# Fitting a nanobody to Arabidopsis RRP4

The surface this nanobody covered on RRP4, an RNA exosome subunit from Arabidopsis thaliana, had two neighboring parts. One was a set of strands with hydrophobic side chains among charged ones, and the other was a stretch of helices and loops. All structures and binding effects described here came from computation and have not been tested experimentally.

Target sequence: MVMRKLQLPLSQTQKVRFERAIERLQSLSSSANSDASVIVTDSIPVNHDDAFLKGHGTSEVDGELLATVCGVVERVDKLVYVRTLRARYKPEVGDIVVGRVIEVAQKRWRVELNFNQDGVLMLSSMNMPDGIQRRRTSVDELNMRNIFVEHDVVCAEVRNFQHDGSLQLQARSQKYGKLEKGQLLKVDPYLVKRSKHHFHYVESLGIDLIIGCNGFIWVGEHVEVRDPMAIDDQKDEEMISSSSTGKEQSHIPLETRQTICRIGNAIRVLSNLGFTVTLEVIMETVNLSNSKNIDIHDMLGSEFHVVVAENEAERRRTKRKK

Starting nanobody: QVQLVESGGGLVQAGGSLRLSCAASGRTFSYYGMAWFRRAPGKEREFVAAITWSGDSTFYTDSVKGRFTISRDHAKNTVSLQMNSLRPEDTAVYYCAAQSYWLMDYSEYDYWGQGTRVTVSA

Here is the predicted structure of the unmutated complex.
Amino acid sequence: MVMRKLQLPLSQTQKVRFERAIERLQSLSSSANSDASVIVTDSIPVNHDDAFLKGHGTSEVDGELLATVCGVVERVDKLVYVRTLRARYKPEVGDIVVGRVIEVAQKRWRVELNFNQDGVLMLSSMNMPDGIQRRRTSVDELNMRNIFVEHDVVCAEVRNFQHDGSLQLQARSQKYGKLEKGQLLKVDPYLVKRSKHHFHYVESLGIDLIIGCNGFIWVGEHVEVRDPMAIDDQKDEEMISSSSTGKEQSHIPLETRQTICRIGNAIRVLSNLGFTVTLEVIMETVNLSNSKNIDIHDMLGSEFHVVVAENEAERRRTKRKK
Amino acid sequence: QVQLVESGGGLVQAGGSLRLSCAASGRTFSYYGMAWFRRAPGKEREFVAAITWSGDSTFYTDSVKGRFTISRDHAKNTVSLQMNSLRPEDTAVYYCAAQSYWLMDYSEYDYWGQGTRVTVSA
Repeated sequence: MVMRKLQLPLSQTQKVRFERAIERLQSLSSSANSDASVIVTDSIPVNHDDAFLKGHGTSEVDGELLATVCGVVERVDKLVYVRTLRARYKPEVGDIVVGRVIEVAQKRWRVELNFNQDGVLMLSSMNMPDGIQRRRTSVDELNMRNIFVEHDVVCAEVRNFQHDGSLQLQARSQKYGKLEKGQLLKVDPYLVKRSKHHFHYVESLGIDLIIGCNGFIWVGEHVEVRDPMAIDDQKDEEMISSSSTGKEQSHIPLETRQTICRIGNAIRVLSNLGFTVTLEVIMETVNLSNSKNIDIHDMLGSEFHVVVAENEAERRRTKRKK
Repeated sequence: QVQLVESGGGLVQAGGSLRLSCAASGRTFSYYGMAWFRRAPGKEREFVAAITWSGDSTFYTDSVKGRFTISRDHAKNTVSLQMNSLRPEDTAVYYCAAQSYWLMDYSEYDYWGQGTRVTVSA
């Protein structure tokens, strides 16, 4: 979470490196949004001659008041604090979203999507597991827990808005549905941009990456059923055989598990630093962890956060040179 | 390397409570998915509860929902299982387990403790 950025212990050398990287990023974003918005380690202007009180999201280092979370600086009398902007997901029809099932209700599932209103996936708005398009029966209603249960992760599309403010979801394509054997990462929605491509297959690694417009991101083992380029007639026989036998064996190769976790940690680091999360930036961060020989379990440590911040500052400097 | 040591087992009357603790060594414990399993006499080892490495999600087998609570303390490198309203059928050896590369809906665990015995008398 954002508060974890406050807990990163930095050595003196790491502090200097991180401060330089942030300073470079600040100088390169001179046309940034103007207001009292700050990111981690931004300097918060204060008059040290006047008394002030340090509030939430601030820390004093070497005579400067620094932001320790991303947000908006607020000042109330002598108190200076940072109010975290929890950017609410602003849905649009057609958005690809990732969500977590929170309730199995009559003829529908309620799905958490990162704002106050739930998503609603009707039983009639999805493909049945057998793939046969048919009228839903009372038996189908009784067996809804065989499709999704609480805590399941699902991928769906925003179809419409309900009058009560909830979102009507649909999952009528093979690319939608239950997501298994992976990680769900939750980043603030403003770190994700709407694009033509929210489903990514990293073929060299055998990994699916789904970047939901709502800031929920899925990283998991590649599922052949979701690959539209697998149009060969032979796929039907393989899919049926795999589905029927694979249910009792939940083994995933070690190197695939390691890759999923490394990608997940890259996303966590980018989110902690407040950087936009795209496939390209994620994979560059993963490659950076490999080139620096950083173990997966060390990626959430102070050194790698510093390394990623330094790398982003250099990337932005090079692009400005154009 | 992670080493896991369970504690807190013992004899308790039905309806009572126990708190199991699992202490871990190793700097990487904070990034492991953790779980409790149990093996009753003459039965196979079964899943009881799990907690994600971030602590933001917990999972329970149906027979313990509402009675057991899993929690973790990253600063102490411990995972705890608070067991309330104990029943004789909860009698088992309880094992702490850790998963190095945690994935949702993935049930293989890489490290296991030696177990701690819980006996619930009628």

Initially, the binder's CDR1 loop lay against target His297 and Asp298, CDR2 reached target Arg100 and His151, and CDR3 spanned the strands and helices. A script chose the swaps, making each mutant from the best design so far, called the template. Swaps always refer to binder residues.

## 1. Met104Phe and Asp105Ser

With Met104Phe and Asp105Ser in CDR3, predicted binding was probably weaker. Phe104 kept methionine's contacts with target Val153 and Trp218 and its backbone hydrogen bonds to Lys181 and Gly182. Ser105 removed a negative charge beside target Asp152 and Glu180. Both changes looked reasonable, but binder Tyr106 lost its hydrogen bond to target Arg257 while other bonds formed there, leaving no clear explanation.

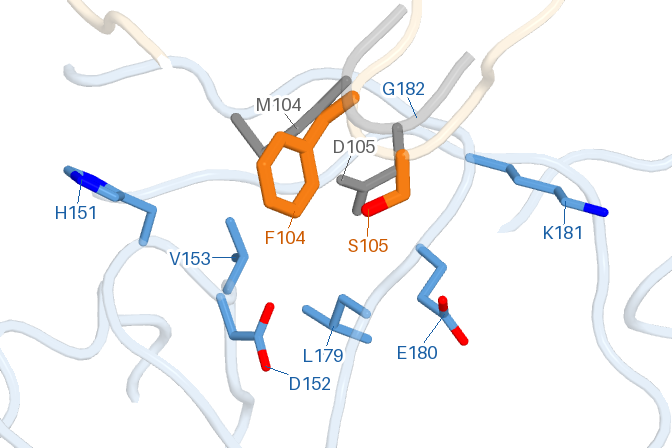
Met104Phe and Asp105Ser, with old side chains in gray, new ones in orange, and target residues including Asp152, Val153 and Glu180 in blue. Here and below, any dashes link polar atoms that lie close in one sampled model; some don't hold up in repeat predictions, and the text doesn't count them.

## 2. Ser57Tyr, Ser100Pro, Met104Phe and Tyr111Ser

Combining Ser57Tyr in CDR2 with Ser100Pro, Met104Phe and Tyr111Ser in CDR3 ranked far worse. In the template, Ser57 hydrogen-bonded to target Arg100, and the Ser100 backbone to target His297. The mutant could not be placed reliably, so no single swap could be blamed.

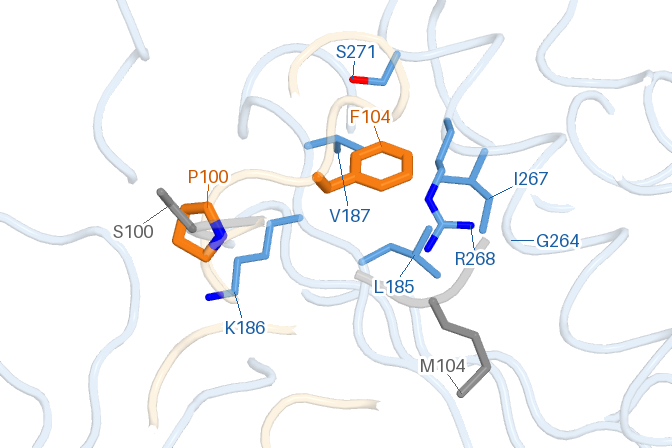
Met104Phe and Ser100Pro near target Lys186 and Arg268, with the old binder laid onto the new pose.

## 3. Trp53Asp, Ser100Pro, Met104Phe and Asp105Gly

Trp53Asp in CDR2, together with Ser100Pro, Met104Phe and Asp105Gly in CDR3, made predicted binding far stronger. Phe104 settled against target Arg100, Val153, Leu184 and Trp218, a largely hydrophobic patch suited to an aromatic ring. Pro100 met target Leu254, and its backbone bonded to Arg257 instead of His297. Gly105 shed the charge near target Glu180, plausibly easing repulsion.

Asp53 gave up tryptophan's contacts with target Arg268 and Leu300, while binder Tyr31 gained a hydrogen bond to target Asn265. The credit could not be divided, and all four swaps entered the template.

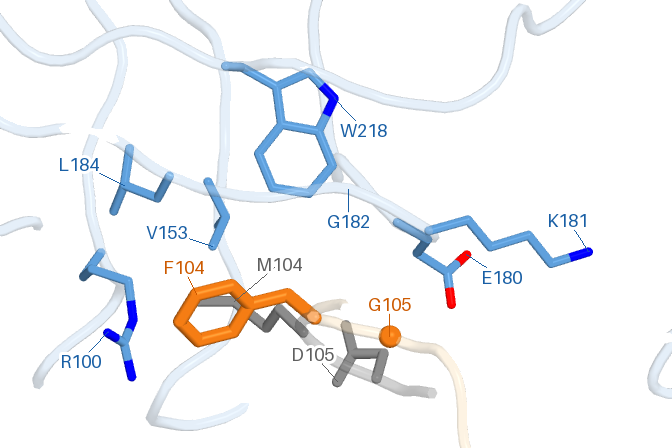
Met104Phe and Asp105Gly with target Val153, Glu180, Leu184 and Trp218.

## 4. Asp53Trp, Phe104Glu and Gly105Thr

After Asp53Trp, Phe104Glu and Gly105Thr, predicted affinity fell sharply. Glu104 kept the backbone bonds and formed a salt bridge with target Arg100, but lost Val153 and Leu184. Thr105 bonded to the backbone of target Lys181, and Trp53 found no lasting partner. Putting a charge on the hydrophobic patch may have cost more than the new polar contacts returned.

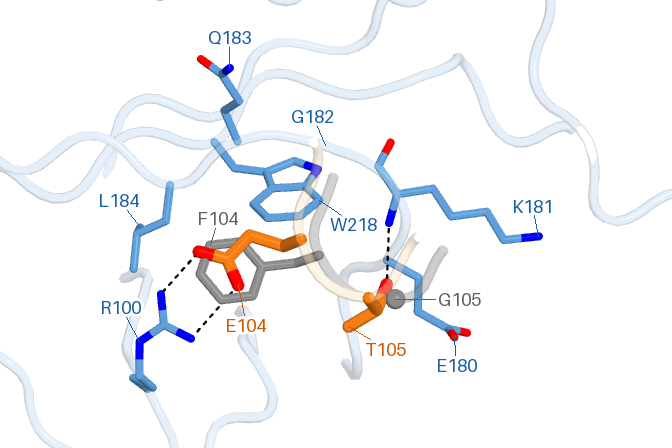
Phe104Glu and Gly105Thr with target Arg100, Lys181, Leu184 and Trp218.

## 5. Tyr31Glu, Asp53Trp and Phe59Tyr

The mutant carrying Tyr31Glu in CDR1, plus Asp53Trp and Phe59Tyr in CDR2, ranked far worse. Tyr31 had rested against target Cys261, Ile296 and His297 while bonding to Asn265. Losing that ring was a plausible cause, but the new pose was too uncertain to confirm it.

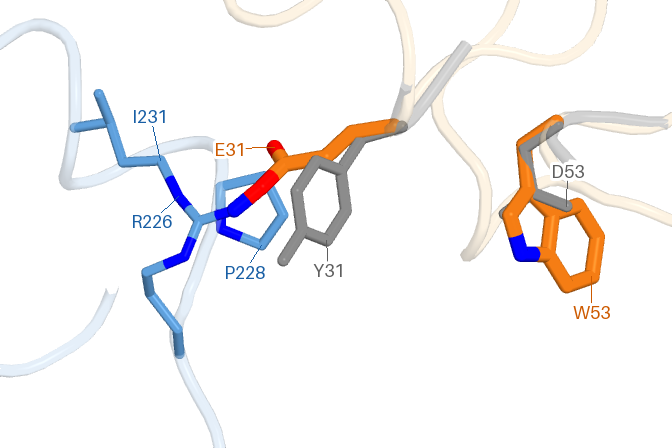
Tyr31Glu and Asp53Trp near target Arg226, Pro228 and Ile231, with the old binder superimposed on the new pose.

## 6. Ser57Tyr, Phe59Tyr and Ser107Asp

Ser57Tyr and Phe59Tyr in CDR2, with Ser107Asp in CDR3, raised predicted affinity slightly. Where Ser57 had only grazed target Arg100, the longer tyrosine lay against Arg100 and His151 and hydrogen-bonded to Arg100 and Lys186. That reach may have helped, although no mutant isolated it. Tyr59 kept the contact with target His151, and position 107 remained without a steady partner. All three swaps were carried forward.

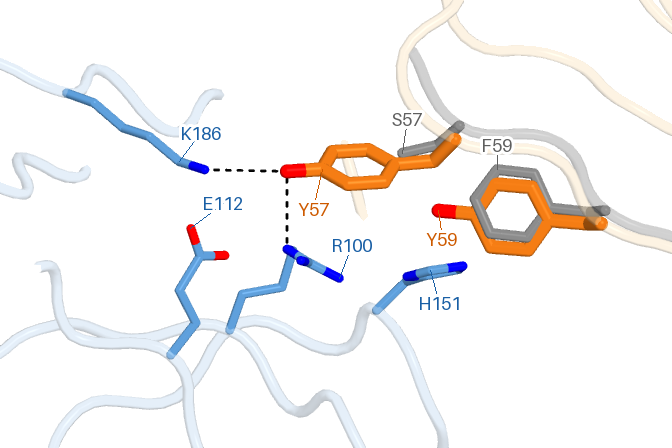
Ser57Tyr and Phe59Tyr with target Arg100, His151 and Lys186.

## 7. Pro100Ala

Pro100Ala in CDR3 left predicted binding about the same. Alanine lost the contact with target Leu254 but kept the backbone bond to Arg257, suggesting that the proline ring was dispensable. The template retained Pro100.

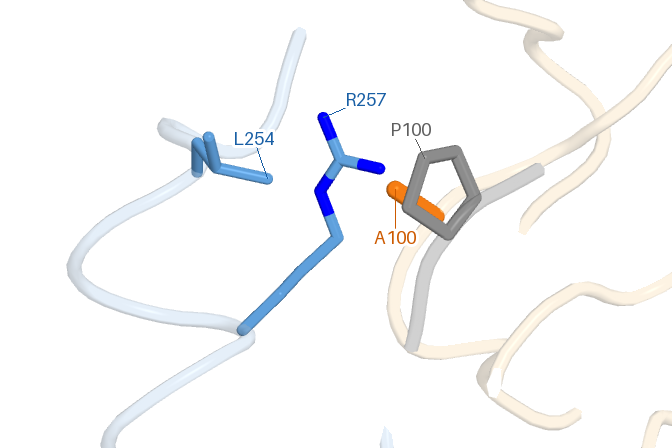
Pro100Ala with target Leu254 and Arg257.

## 8. Thr52Ser, Gln99Glu and Tyr111Ser

With Thr52Ser in CDR2 and Gln99Glu and Tyr111Ser in CDR3, the ranking hardly moved. Gln99 had only brushed target Arg257, and none of the new side chains engaged RRP4 consistently. Binder Tyr57 lost its hydrogen bonds, so these may have contributed little. The swaps were dropped.

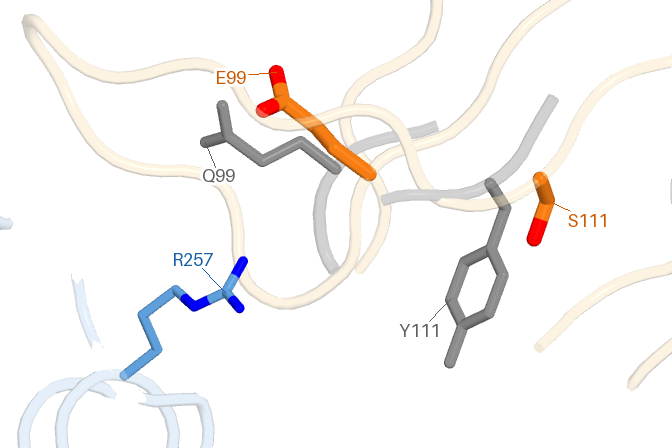
Gln99Glu and Tyr111Ser with target Arg257.

## 9. Thr52Ser, Pro100Glu and Tyr111Ser

Thr52Ser, Pro100Glu and Tyr111Ser together ranked about level with the template, which stayed in place. Like proline, Glu100 touched target Leu254 and bonded to Arg257 through its backbone, and its charge brought no salt bridge. Binder positions 52 and 111 again had no steady contacts.

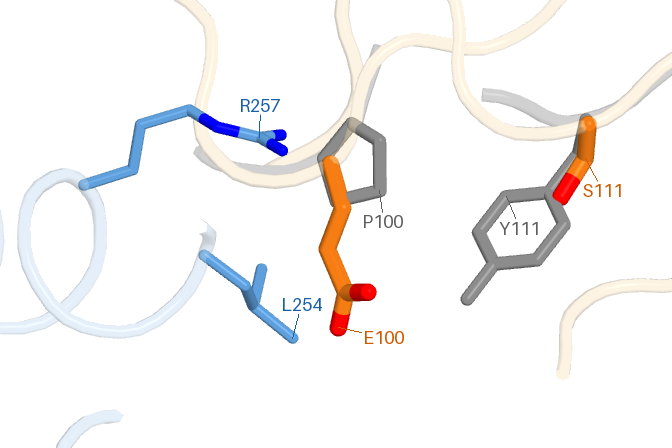
Pro100Glu and Tyr111Ser with target Leu254 and Arg257.

## 10. Asp56Glu and Tyr111Ser

Pairing Asp56Glu in CDR2 with Tyr111Ser in CDR3 made predicted binding far weaker. Neither original residue had a steady hold on RRP4, and the mutant yielded no trustworthy pose. The contacts did not explain this drop.

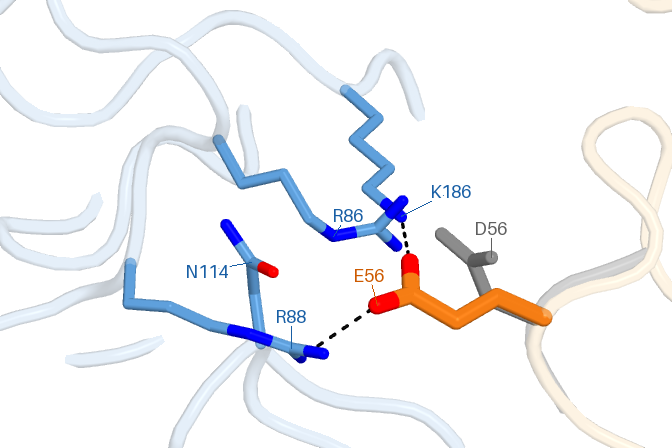
Asp56Glu near target Arg86, Arg88, Asn114 and Lys186, with the old binder overlaid on the new pose.

## 11. Thr52Ser, Tyr57Glu and Asp107Ser

With Thr52Ser, Tyr57Glu and Asp107Ser, predicted affinity fell slightly. Glu57 formed a salt bridge with target Arg100 but lost tyrosine's contacts with His151 and Lys186. Binder Tyr59 also left target His151, and binder Phe104 left target Leu184. Since the other swapped positions had no stable contacts, a broad ring seemed to suit position 57 better than a charge.

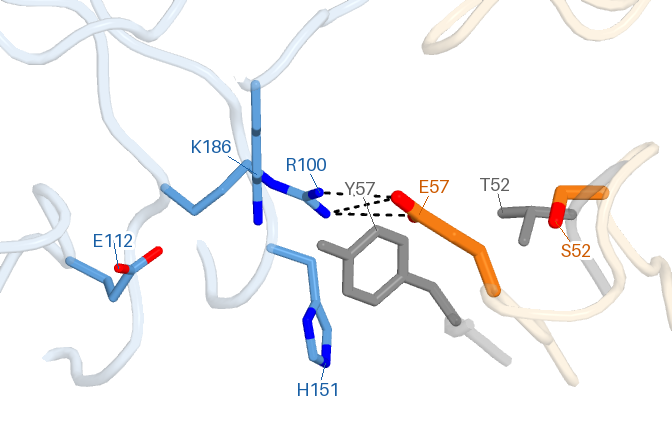
Tyr57Glu and Thr52Ser with target Arg100, His151 and Lys186.

## 12. Asp56Glu and Pro100Ala

Asp56Glu combined with Pro100Ala ranked slightly better. One carbon longer than aspartate, Glu56 reached target Lys186 and formed a salt bridge, while Ala100 kept the backbone bond to target Arg257. Because Pro100Ala alone had been neutral, Glu56 was the likelier contributor, though mutant 10 suggested that its value depended on the accompanying swaps. Both joined the template.

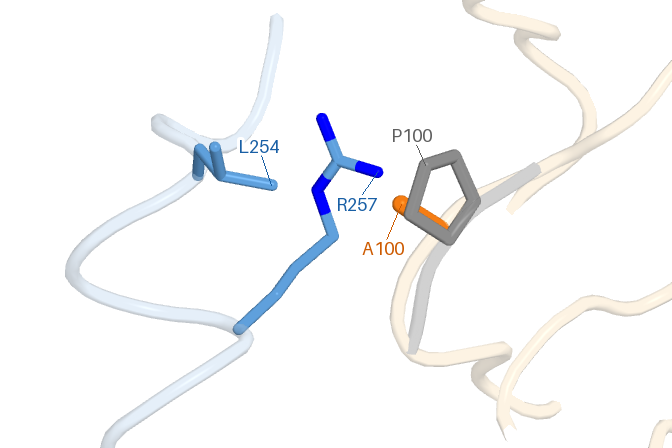
Pro100Ala beside target Leu254 and Arg257.

## 13. Gly105Tyr

Gly105Tyr in CDR3 weakened predicted binding. Glycine had only skimmed target Glu180 and Lys181, whereas tyrosine lay against Asp152, Lys178 and Glu180 and hydrogen-bonded to Asp152. However, binder Arg27 lost its salt bridge to target Asp298, and binder Phe104 lost touch with target Gln183. Glycine's small size or flexibility may have mattered more than the added contacts.

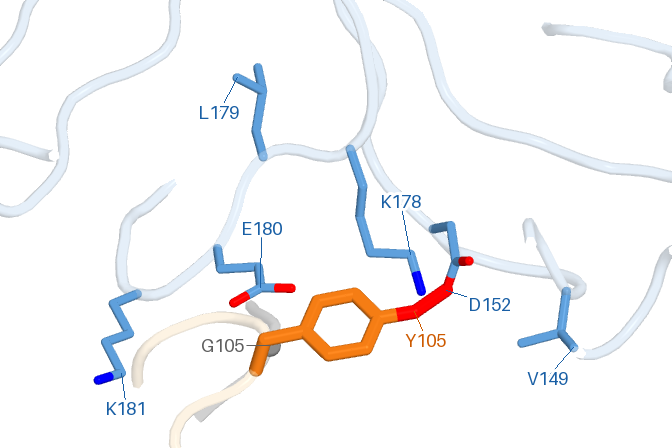
Gly105Tyr with target Asp152, Lys178 and Glu180.

## 14. Thr28Asn

After Thr28Asn in CDR1, predicted affinity was essentially unchanged. Asparagine rested on target His297 as threonine had. The salt bridges from binder Arg27 and Glu56 disappeared without a clear penalty, a caution against giving either much weight. The template kept Thr28.

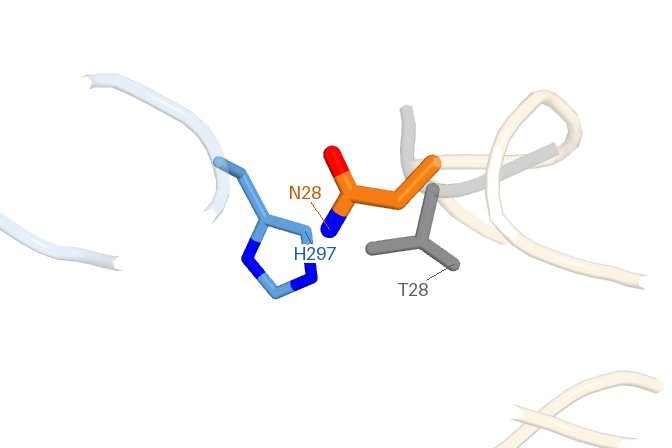
Thr28Asn with target His297.

## What the predictions favor on RRP4

Mutant 12 was the best design overall and ranked far better than the start. It carried Trp53Asp, Asp56Glu, Ser57Tyr, Phe59Tyr, Ser100Ala, Met104Phe, Asp105Gly and Ser107Asp, and its interface was modeled with confidence.

Final nanobody: QVQLVESGGGLVQAGGSLRLSCAASGRTFSYYGMAWFRRAPGKEREFVAAITDSGEYTYYTDSVKGRFTISRDHAKNTVSLQMNSLRPEDTAVYYCAAQAYWLFGYDEYDYWGQGTRVTVSA

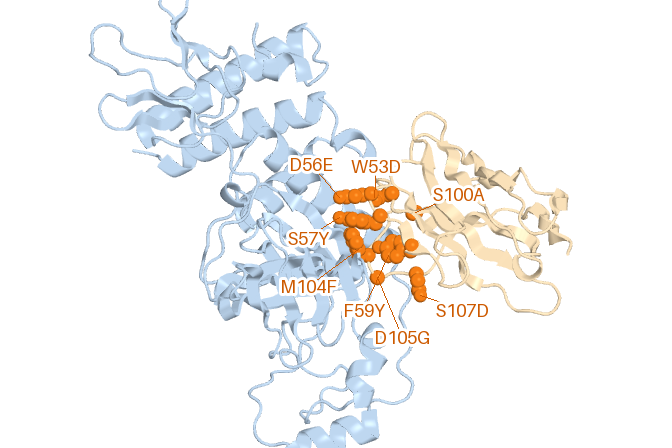
The final complex, with RRP4 in pale blue, the binder in pale orange, and side chains that differ from the start as orange spheres.

The predictions favored an interface centered on CDR3. Binder Phe104 covered target Val153, Leu184 and Trp218 while its backbone paired with Lys181 and Gly182. That ring appeared in improved designs only alongside glycine at 105. Binder position 100 accepted proline, alanine or glutamate, each bonding to target Arg257 through the backbone. Binder Tyr101, Leu103 and Tyr106 also gathered around that arginine, but were never varied.

On the flanks, the preferred designs had binder Tyr31 against target Cys261, Asn265 and His297, and binder Tyr57 against target Arg100 and His151. A glutamate at binder position 56, long enough to reach target Lys186, possibly added a little.

The predictions argued against bulk at binder position 105 and, from mutants with several swaps, against glutamate in place of the rings at 31, 57 and 104. On this surface, designs that gained a salt bridge at the expense of a well-seated aromatic ring ranked worse.